Predicted effects of nanobody substitutions at an arginine-centred site on a bacterial response regulator

An arginine lay at the centre of the site studied here, with an aspartate just before it in the sequence and a small alanine just after. The target was a response regulator from Sphingomonadaceae, a member of the family of bacterial proteins that relay signals through phosphorylation. The binder was a single-domain antibody (nanobody). No laboratory measurements were used: structures and binding effects alike were computed.

Target sequence: MGRSLVGQYILIVEDEYFIAADLARALEAEGATILGPFCDLVLAMKAARENHIDLALLDVNLNGEHCYSVAELLEDRAVPFLFLTGYDRATLPERFRSVPRLTKPFSTGAVLREIGQLVVD

Starting nanobody sequence: QVQLQESGGGLVQPGGSLRLSCAASGSTSSIKRMGWYRQPPGKQREWVATIYSDGDTLYADSVKGRFAISRDNAKNTVYLQMNDLKPEDTAVYYCNARRGFSLSWGQGTQVTVSS

Predicted structure:
């Protein structure tokens, strides 16, 4: 399988509208099917539980709450993910210490490179 | 590393049934999920069904109600029961397994639905 995202189901959890829209657009241009973007942790959890997901992009700080419940579910189900962090670089729990992160602002190229490292064929 | 071997494919008429098997060997105790994908002729591989270690299952809309994924933990084997088969179900069916960091694929088994 190449770097093409055709056939990949990608969850996006991000509360900043323009960031979420730009991510969705960039990944859809590579052929991905987008779940979300979700700005609500309850809706994101429901989607993560009920849908097939190949990988996820998770904003660490979602409307003043941390996305760690979603991250825990994904880890338990062996769904690879990466964190999106704000400029202030929130401290991650120990269990997520090795999870890749991208600090905002980031380019779509940087996102695609990190995703390529998560998608194993 | 996990090794996967599919079996059970074949030629079947529309409306018929097949049961695919995917036997896992190697480091199987850490598998968190297993699933089935298919690649129709001339098309990209698409997801079909997933079973998680907690027993939860998910299905693609195109197969809901017709296909059932199940697991026999004693045999480290995952099954795909395919009922009411249609010509559009024709594909090479691949099993996969994920144990955190790595994704293992089987070699595939051909399913052909033709009158």
């Amino acid at each position: 399988m190449g770097r093409s995202l055709v056939g990949q189901y990608i969850l996006i959890v991000e509360d900043e509208y323009f960031i979420a829209a730009d991510l969705a657009r960039a990944l859809e241009a590579e052929g991905a099917t987008i779940l979300g973007p979700f700005c609500d942790l309850v809706l994101a959890m429901k989607a993560a539980r009920e849908n097939h997901i190949d990988l996820a992009l998770l904003d660490v700080n979602l409307n003043g709450e941390h996305c760690y419940s979603v991250a825990e579910l994904l880890e338990d189900r062996a769904v690879p993910f990466l964190f999106l962090t704000g400029y202030d670089r929130a401290t991650l729990p120990e269990r997520f210490r090795s999870v890749p992160r991208l600090t905002k602002p980031f380019s779509t190229g940087a996102v695609l490179r990190e995703i390529g490292q998560l998608v194993v064929d | 590393q996990v090794q996967l071997q599919e079996s059970g494919g074949g030629l079947v008429q529309p409306g018929g049934s097949l049961r695919l098997s995917c036997a896992a060997s190697g480091s199987t105790s850490s598998i968190k999920r297993m699933g089935w994908y298919r690649q129709p002729p001339g098309k990209q591989r698409e997801w079909v069904a997933t079973i998680y270690s907690d027993g939860d299952t998910l299905y693609a809309d195109s197969v809901k109600g017709r296909f059932a994924i199940s697991r026999d933990n004693a045999k480290n084997t995952v099954y795909l029961q395919m009922n009411d088969l249609k010509p559009e179900d024709t594909a090479v069916y691949y099993c996969n397994a994920r144990r955190g960091f790595s994704l293992s694929w089987g070699q595939g088994t051909q399913v052909t639905v033709s009158s």

Residues are numbered sequentially along each chain, not by an antibody numbering scheme. In the starting model, the target's Arg77 met the nanobody's second loop (CDR2), where Tyr52 lay against it and Asp54 and Asp56 formed salt bridges with it. Leu58, also in CDR2, covered target residues Glu50, Asn51 and His52. From CDR1, Lys32 rested on target Ala78, and the side chain of Arg33 hydrogen-bonded to the backbone of target Ile53. From CDR3, Arg98 lay against target Ala78 and Pro80, and Leu103 against target Val120. Each variant below was built on the best design so far and compared with it.

1. The first variant, p.Arg33Tyr/p.Tyr52Glu/p.Phe101Ile, changed one residue in each binding loop, and a large predicted loss followed. Arg33 had bonded to the backbone of target Ile53, Tyr52 had covered target Arg77, and Phe101 had no steady contact. The model of the variant gave no reliable placement, so its new contacts cannot be read. Glu52 could in principle have paired with Arg77, but the loss of an aromatic ring there may have cost more. The three effects cannot be separated, and the starting design was kept.

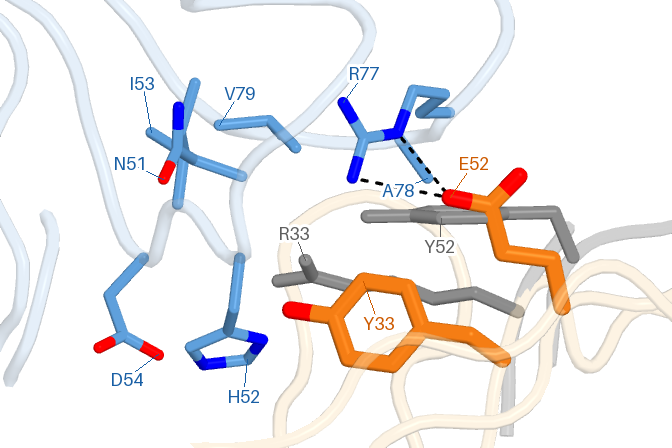
Close-up of p.Arg33Tyr and p.Tyr52Glu near target residues Asn51 to Asp54 and Arg77 to Val79, with the old side chains gray, the new ones orange and the target blue. Here and below, any dashes link polar atoms that lie close in one sampled model; the text counts only contacts that most of the models share.

2. The substitution p.Arg98Val, in CDR3, is predicted to be harmful. Arg98 had rested on target Ala78 and Pro80, using the long carbon portion of its side chain. Valine is greasy but much shorter and carries no charge, so it probably could not replace that reach. The variant's pose was too uncertain to show what valine touched. Arg98 was retained.

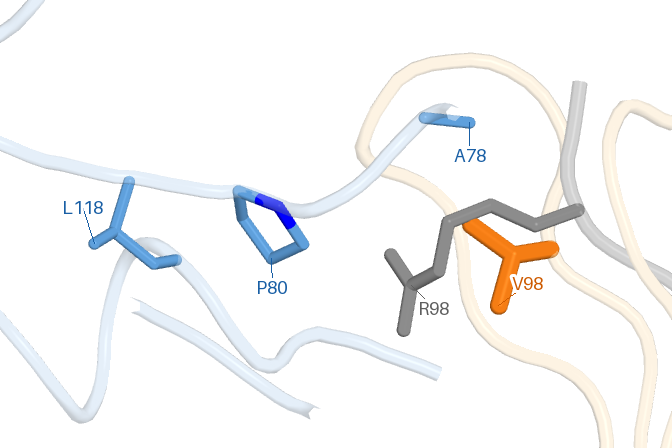
Close-up of p.Arg98Val near target residues Ala78, Pro80 and Leu118.

3. With p.Leu103Ser, near the end of CDR3, the modelled interface improved. Leu103 had lain against target Val120; Ser103 instead hydrogen-bonded to target Asp121. A small polar side chain plausibly suits this acidic end of the target better than a greasy one. The gain came despite losses elsewhere: the nanobody's Tyr37 gave up hydrogen bonds to target His52 and Asp54, and Arg98 no longer lay against target Ala78. Ser103 was carried forward into the best design so far.

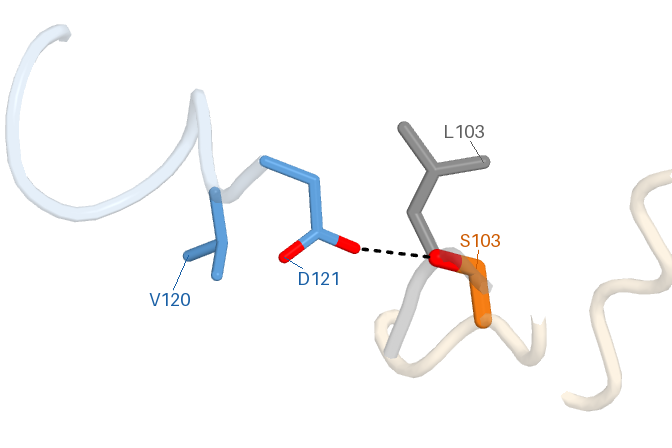
Close-up of p.Leu103Ser near target residues Val120 and Asp121.

4. The next variant, p.Lys32Asp, reversed a charge in CDR1 and brought a large predicted loss. In the best design so far, Lys32 lay across target Asp76, Arg77 and Ala78. Aspartate is shorter and negative, so repulsion from target Asp76 is a likely reason. No dependable pose was obtained for the variant, and Lys32 stayed.

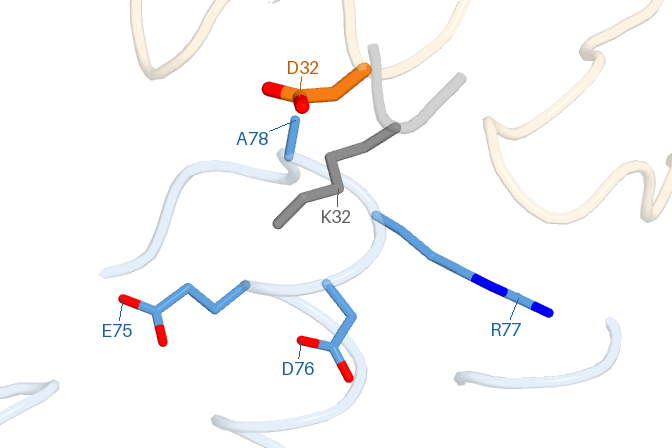
Close-up of p.Lys32Asp near target residues Glu75, Asp76, Arg77 and Ala78.

5. At the same position, p.Lys32Tyr put a neutral aromatic ring in place of the charged chain. It too is predicted to be strongly harmful. Tyrosine offers plenty of surface for packing, but not the positive charge that lysine presents beside target Asp76, and that may be what was missed. The model did not place the variant with confidence, so the contacts of Tyr32 remain unknown. Lys32 was kept again.

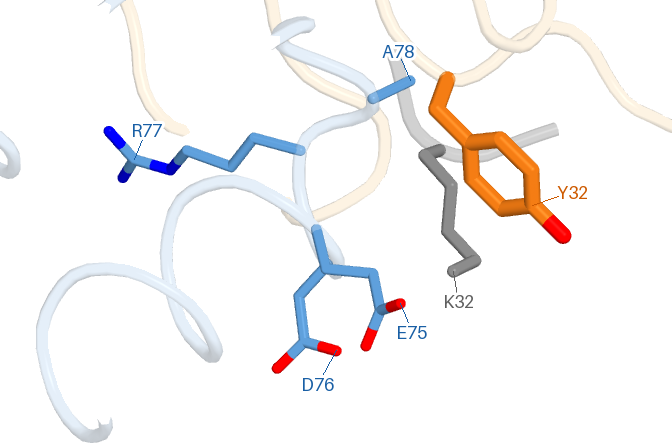
Close-up of p.Lys32Tyr near target residues Glu75, Asp76, Arg77 and Ala78.

6. Three substitutions were combined in p.Arg33Gln/p.Tyr52Phe/p.Ser102Ala, for a predicted gain. Arg33 had bonded through its side chain to the backbone of target Ala78; Gln33 did so to the backbone of target Arg77. Phe52 covered Arg77 as Tyr52 had, and residue 102 had no steady contact before or after. Elsewhere, the nanobody's Arg98 exchanged a hydrogen bond to the backbone of target Ala78 for a salt bridge with target Asp54, while the nanobody's own Asp54 lost its salt bridge with target Arg77. The new charge pair may have helped, but no single substitution can be credited. All three were carried forward.

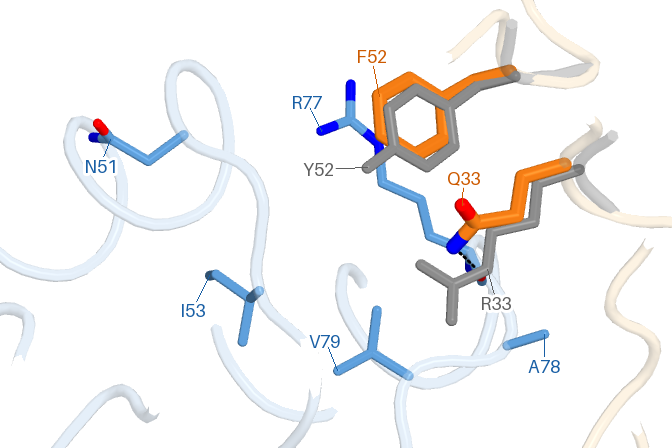
Close-up of p.Arg33Gln and p.Tyr52Phe near target residues Asn51, Ile53, Arg77, Ala78 and Val79.

7. The variant p.Phe52Val tested the CDR2 ring alone, and a large loss was predicted. Phe52 had lain over target Arg77. Valine is also hydrophobic, but it is smaller and has no aromatic face to offer the arginine's positive charge, which is a reasonable explanation. The variant's own pose was not trustworthy. Phe52 was retained.

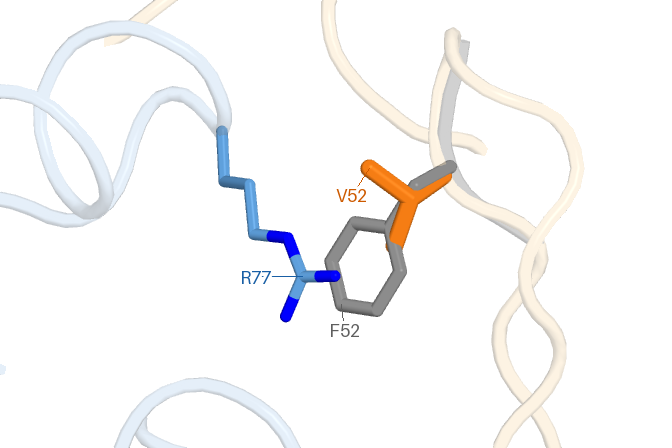
Close-up of p.Phe52Val, laid onto the earlier design's pose, near target Arg77.

8. In p.Asp56Ser/p.Leu58Arg/p.Gly100Val, two CDR2 residues and one CDR3 residue changed together, and the variant is predicted to be strongly harmful. Asp56 had held a salt bridge with target Arg77, Leu58 had covered target Glu50 and Asn51, and Gly100 had only grazed target Ala78. Serine cannot supply the lost negative charge, which may explain part of the result. The shares of the three cannot be told apart, and the new contacts were unresolved. None was adopted.

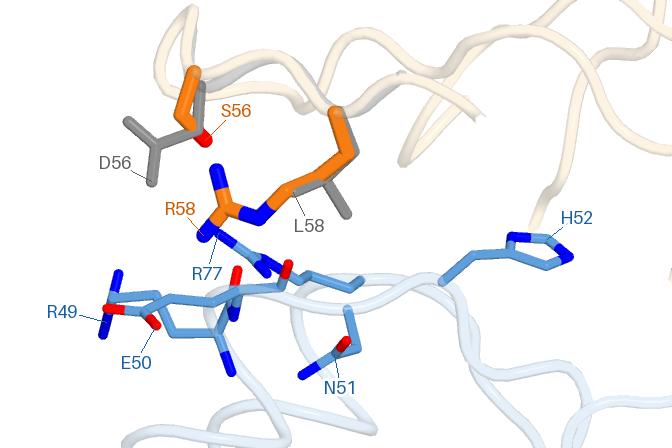
Close-up of p.Leu58Arg and p.Asp56Ser, laid onto the earlier design's pose, near target residues Arg49 to His52 and Arg77.

9. The variant p.Ser103Gln returned to the end of CDR3 and gave a predicted gain. Both the serine and the longer glutamine made only slight contact with target Asp121, and no other contact changed. Glutamine kept the position polar and uncharged, but the contacts do not explain the improvement. Gln103 was carried forward.

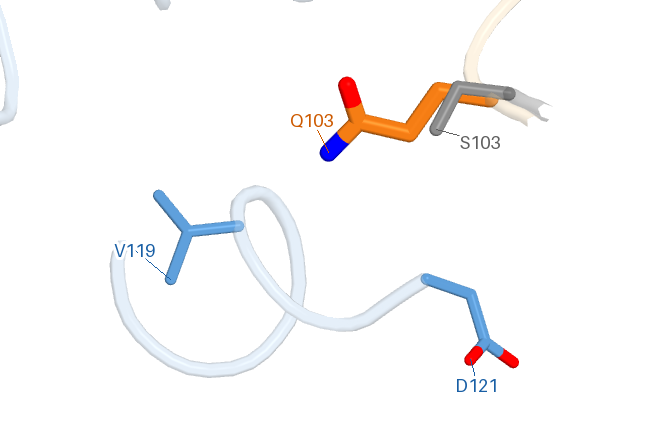
Close-up of p.Ser103Gln near target residues Val119 and Asp121.

10. For p.Leu58Thr, a single change in CDR2, the predicted loss was large. Leu58 had covered target Glu50 and Asn51. Threonine is smaller and more polar, so it probably gave poorer hydrophobic cover. No firm pose emerged to show its contacts, and Leu58 stayed.

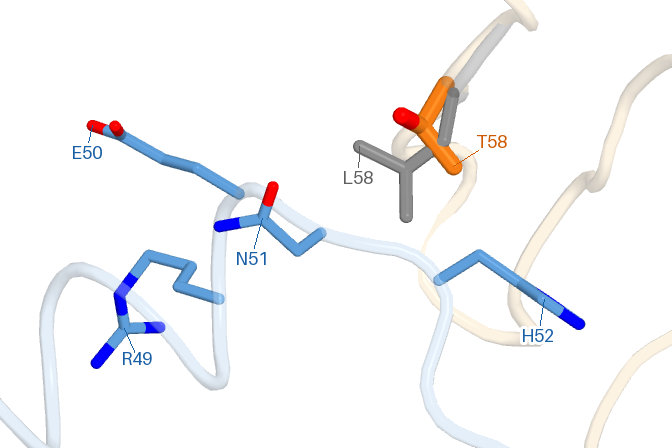
Close-up of p.Leu58Thr, laid onto the earlier design's pose, near target residues Arg49, Glu50, Asn51 and His52.

11. The same threonine appeared in p.Ser53Tyr/p.Leu58Thr/p.Gly100Leu, and the modelled interface again deteriorated greatly. Here Thr58 could be seen: its side chain bonded to the backbone of target Glu50 and it lay against target Asn51 and His52. The nanobody's Trp47 and Thr50 also gained hydrogen bonds to target His52. Against this, Phe101 lost its packing on target Pro80 and Leu118, a hydrophobic loss that may have outweighed the new polar contacts. Tyr53 found no steady partner, and Leu100 only skimmed target Glu75 and Ala78. Variant 10 showed that Thr58 alone was predicted to be costly; the other two were not isolated. The best design so far was unchanged.

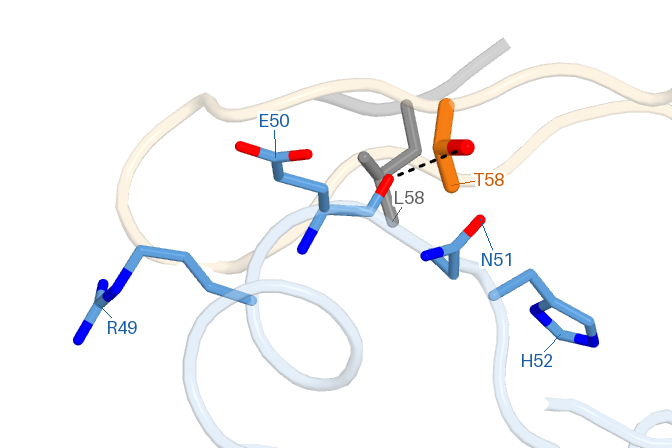
Close-up of p.Leu58Thr, from the triple variant, near target residues Arg49, Glu50, Asn51 and His52.

12. The variant p.Phe52Tyr/p.Arg98Val/p.Gln103Val is predicted to be strongly harmful. It removed the salt bridge between the nanobody's Arg98 and target Asp54, a loss of charge pairing that valine could not make good. Phe52 had covered target Arg77, and Gln103 had touched target Asp121 lightly. The pose was unresolved, and the separate effects of Tyr52 and Val103 remain unknown. All three original residues were kept.

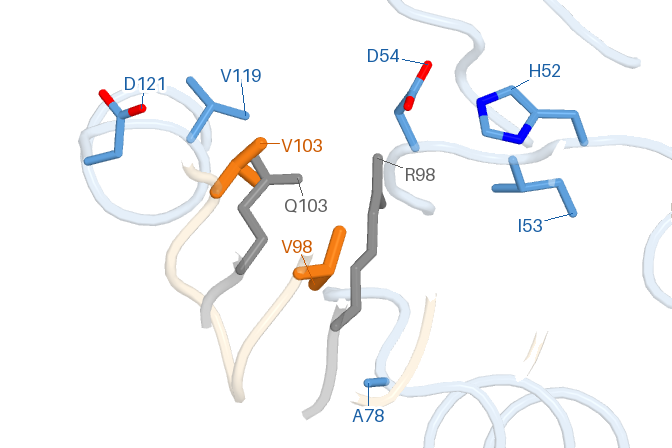
Close-up of p.Arg98Val and p.Gln103Val near target residues His52, Ile53, Asp54, Ala78, Val119 and Asp121.

13. With p.Phe52Leu, the predicted loss was again large, although Leu52 still lay against target Arg77. Thr50 gained a hydrogen bond to target His52, and the side chain of Arg98 gained one to the backbone of target Asp54, but Lys32 lost its contacts with target Asp76 and Arg77. Leucine is hydrophobic but not aromatic, which suggests that contact with Arg77 was not enough without a ring. Phe52 was retained.

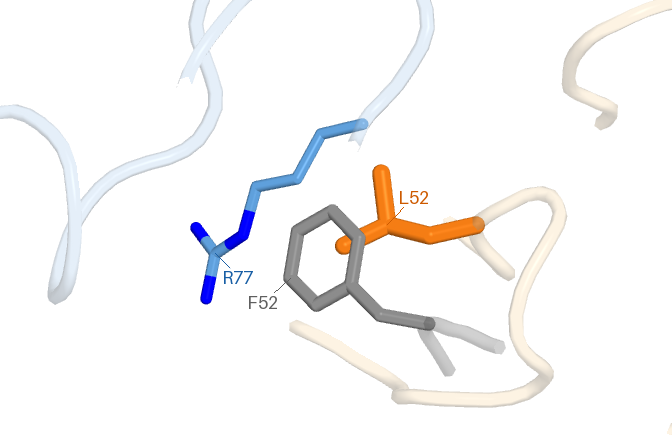
Close-up of p.Phe52Leu near target Arg77.

14. The substitution p.Leu58Pro is predicted to be strongly harmful as well. Pro58 touched target Asn51 and His52 but no longer covered Glu50. Trp47 and Thr50 gained contacts, including hydrogen bonds to target His52. Proline is hydrophobic but rigid and compact, so it may be a poor stand-in for leucine's flexible chain; the added contacts do not account for the loss. Leu58 remained.

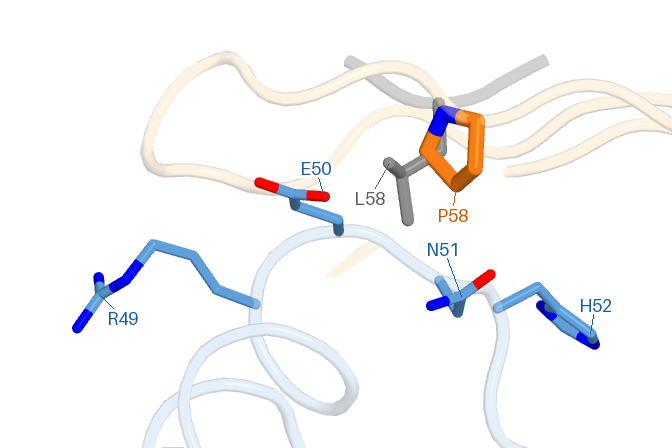
Close-up of p.Leu58Pro near target residues Arg49, Glu50, Asn51 and His52.

15. A polar replacement in CDR3, p.Arg98Asn, produced a large predicted loss. Arg98 had formed a salt bridge with target Asp54. Asparagine can hydrogen-bond but is short and uncharged, so it could not maintain that pairing. Its actual contacts were not reliably modelled. Arg98 was kept.

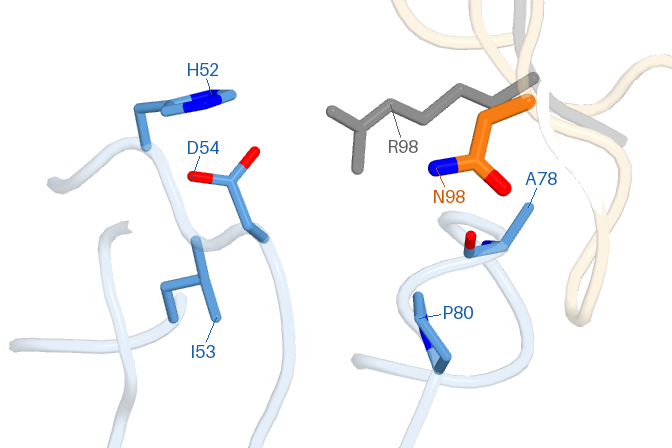
Close-up of p.Arg98Asn near target residues His52, Ile53, Asp54, Ala78 and Pro80.

16. For p.Asp54Pro/p.Asp56Tyr/p.Arg99Gly, the modelled interface deteriorated greatly. The nanobody's Asp54 had only brushed target Arg77, and Pro54 had no steady contact. Asp56 had formed a salt bridge with Arg77, which Tyr56 replaced with a glancing touch. Residue 99 made slight contact with target Ala78 before and after, while Phe101 lost its packing on target Leu118. Removing negative charge opposite Arg77 is a likely contributor, but the three changes were not separated. None was carried forward.

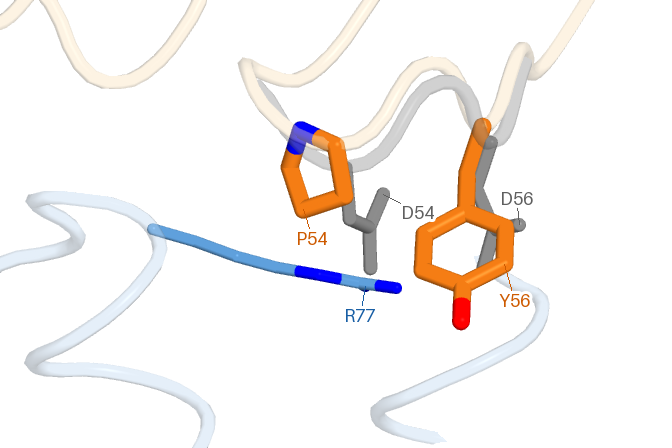
Close-up of p.Asp56Tyr and p.Asp54Pro near target Arg77.

17. The variant p.Leu58Gly/p.Arg99Val/p.Gln103Asn is predicted to be strongly harmful. Leu58 had covered target Glu50 and Asn51, and glycine has no side chain with which to do so, a plausible part of the loss. Arg99 and Gln103 had made only slight contacts, with target Ala78 and Asp121. With no settled pose and three changes at once, their shares stay open. The best design so far stood.

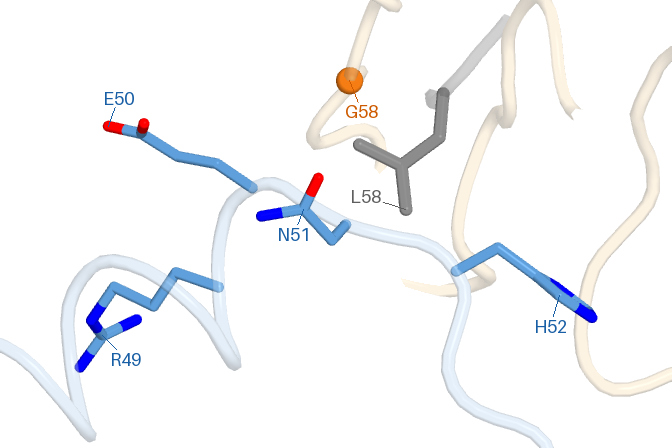
Close-up of p.Leu58Gly near target residues Arg49, Glu50, Asn51 and His52.

The overall best design was therefore the one reached at variant 9, carrying p.Arg33Gln/p.Tyr52Phe/p.Ser102Ala/p.Leu103Gln relative to the start. Its predicted gain over the starting design was large, though its modelled interface was only moderately certain.

Final nanobody sequence: QVQLQESGGGLVQPGGSLRLSCAASGSTSSIKQMGWYRQPPGKQREWVATIFSDGDTLYADSVKGRFAISRDNAKNTVYLQMNDLKPEDTAVYYCNARRGFAQSWGQGTQVTVSS

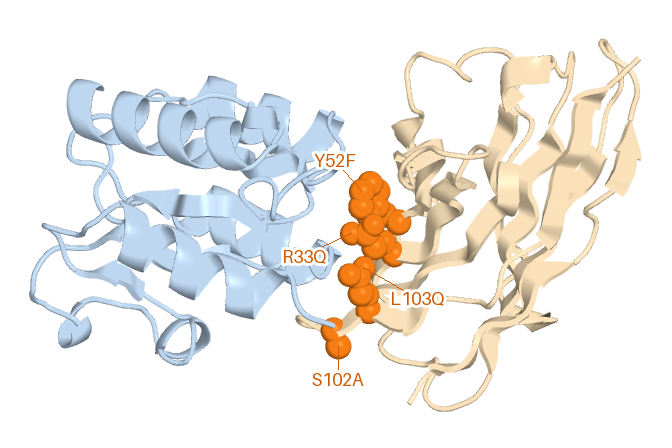
The whole final complex, with the target pale blue, the nanobody pale orange and the side chains that differ from the start shown as orange spheres.

What this target wants from a binder, according to the predictions, was a set of matched side chains around Arg77. Position 52 favored an aromatic residue over Arg77: phenylalanine was in the best design, and valine and leucine each fared much worse alone. Position 56 favored aspartate, to pair with Arg77, although its replacements were tested only in combinations. Position 32 favored lysine beside target Asp76; neither a negative nor a neutral aromatic residue served. Position 98 favored arginine, long and positive, to reach target Asp54. Position 58 favored leucine over target Glu50 and Asn51, since threonine and proline each failed to replace it in the predictions. Position 103 favored a polar, uncharged residue near target Asp121, with glutamine ahead of serine and serine ahead of leucine. Glutamine at position 33 and alanine at position 102 came with a predicted gain, but only together with Phe52. Phe101 was best left able to pack on target Pro80 and Leu118. The predictions advise against giving up charge at positions 32 and 98, trimming or stiffening residue 58, or judging a variant by its number of contacts, since some variants gained hydrogen bonds and were still predicted to be much worse.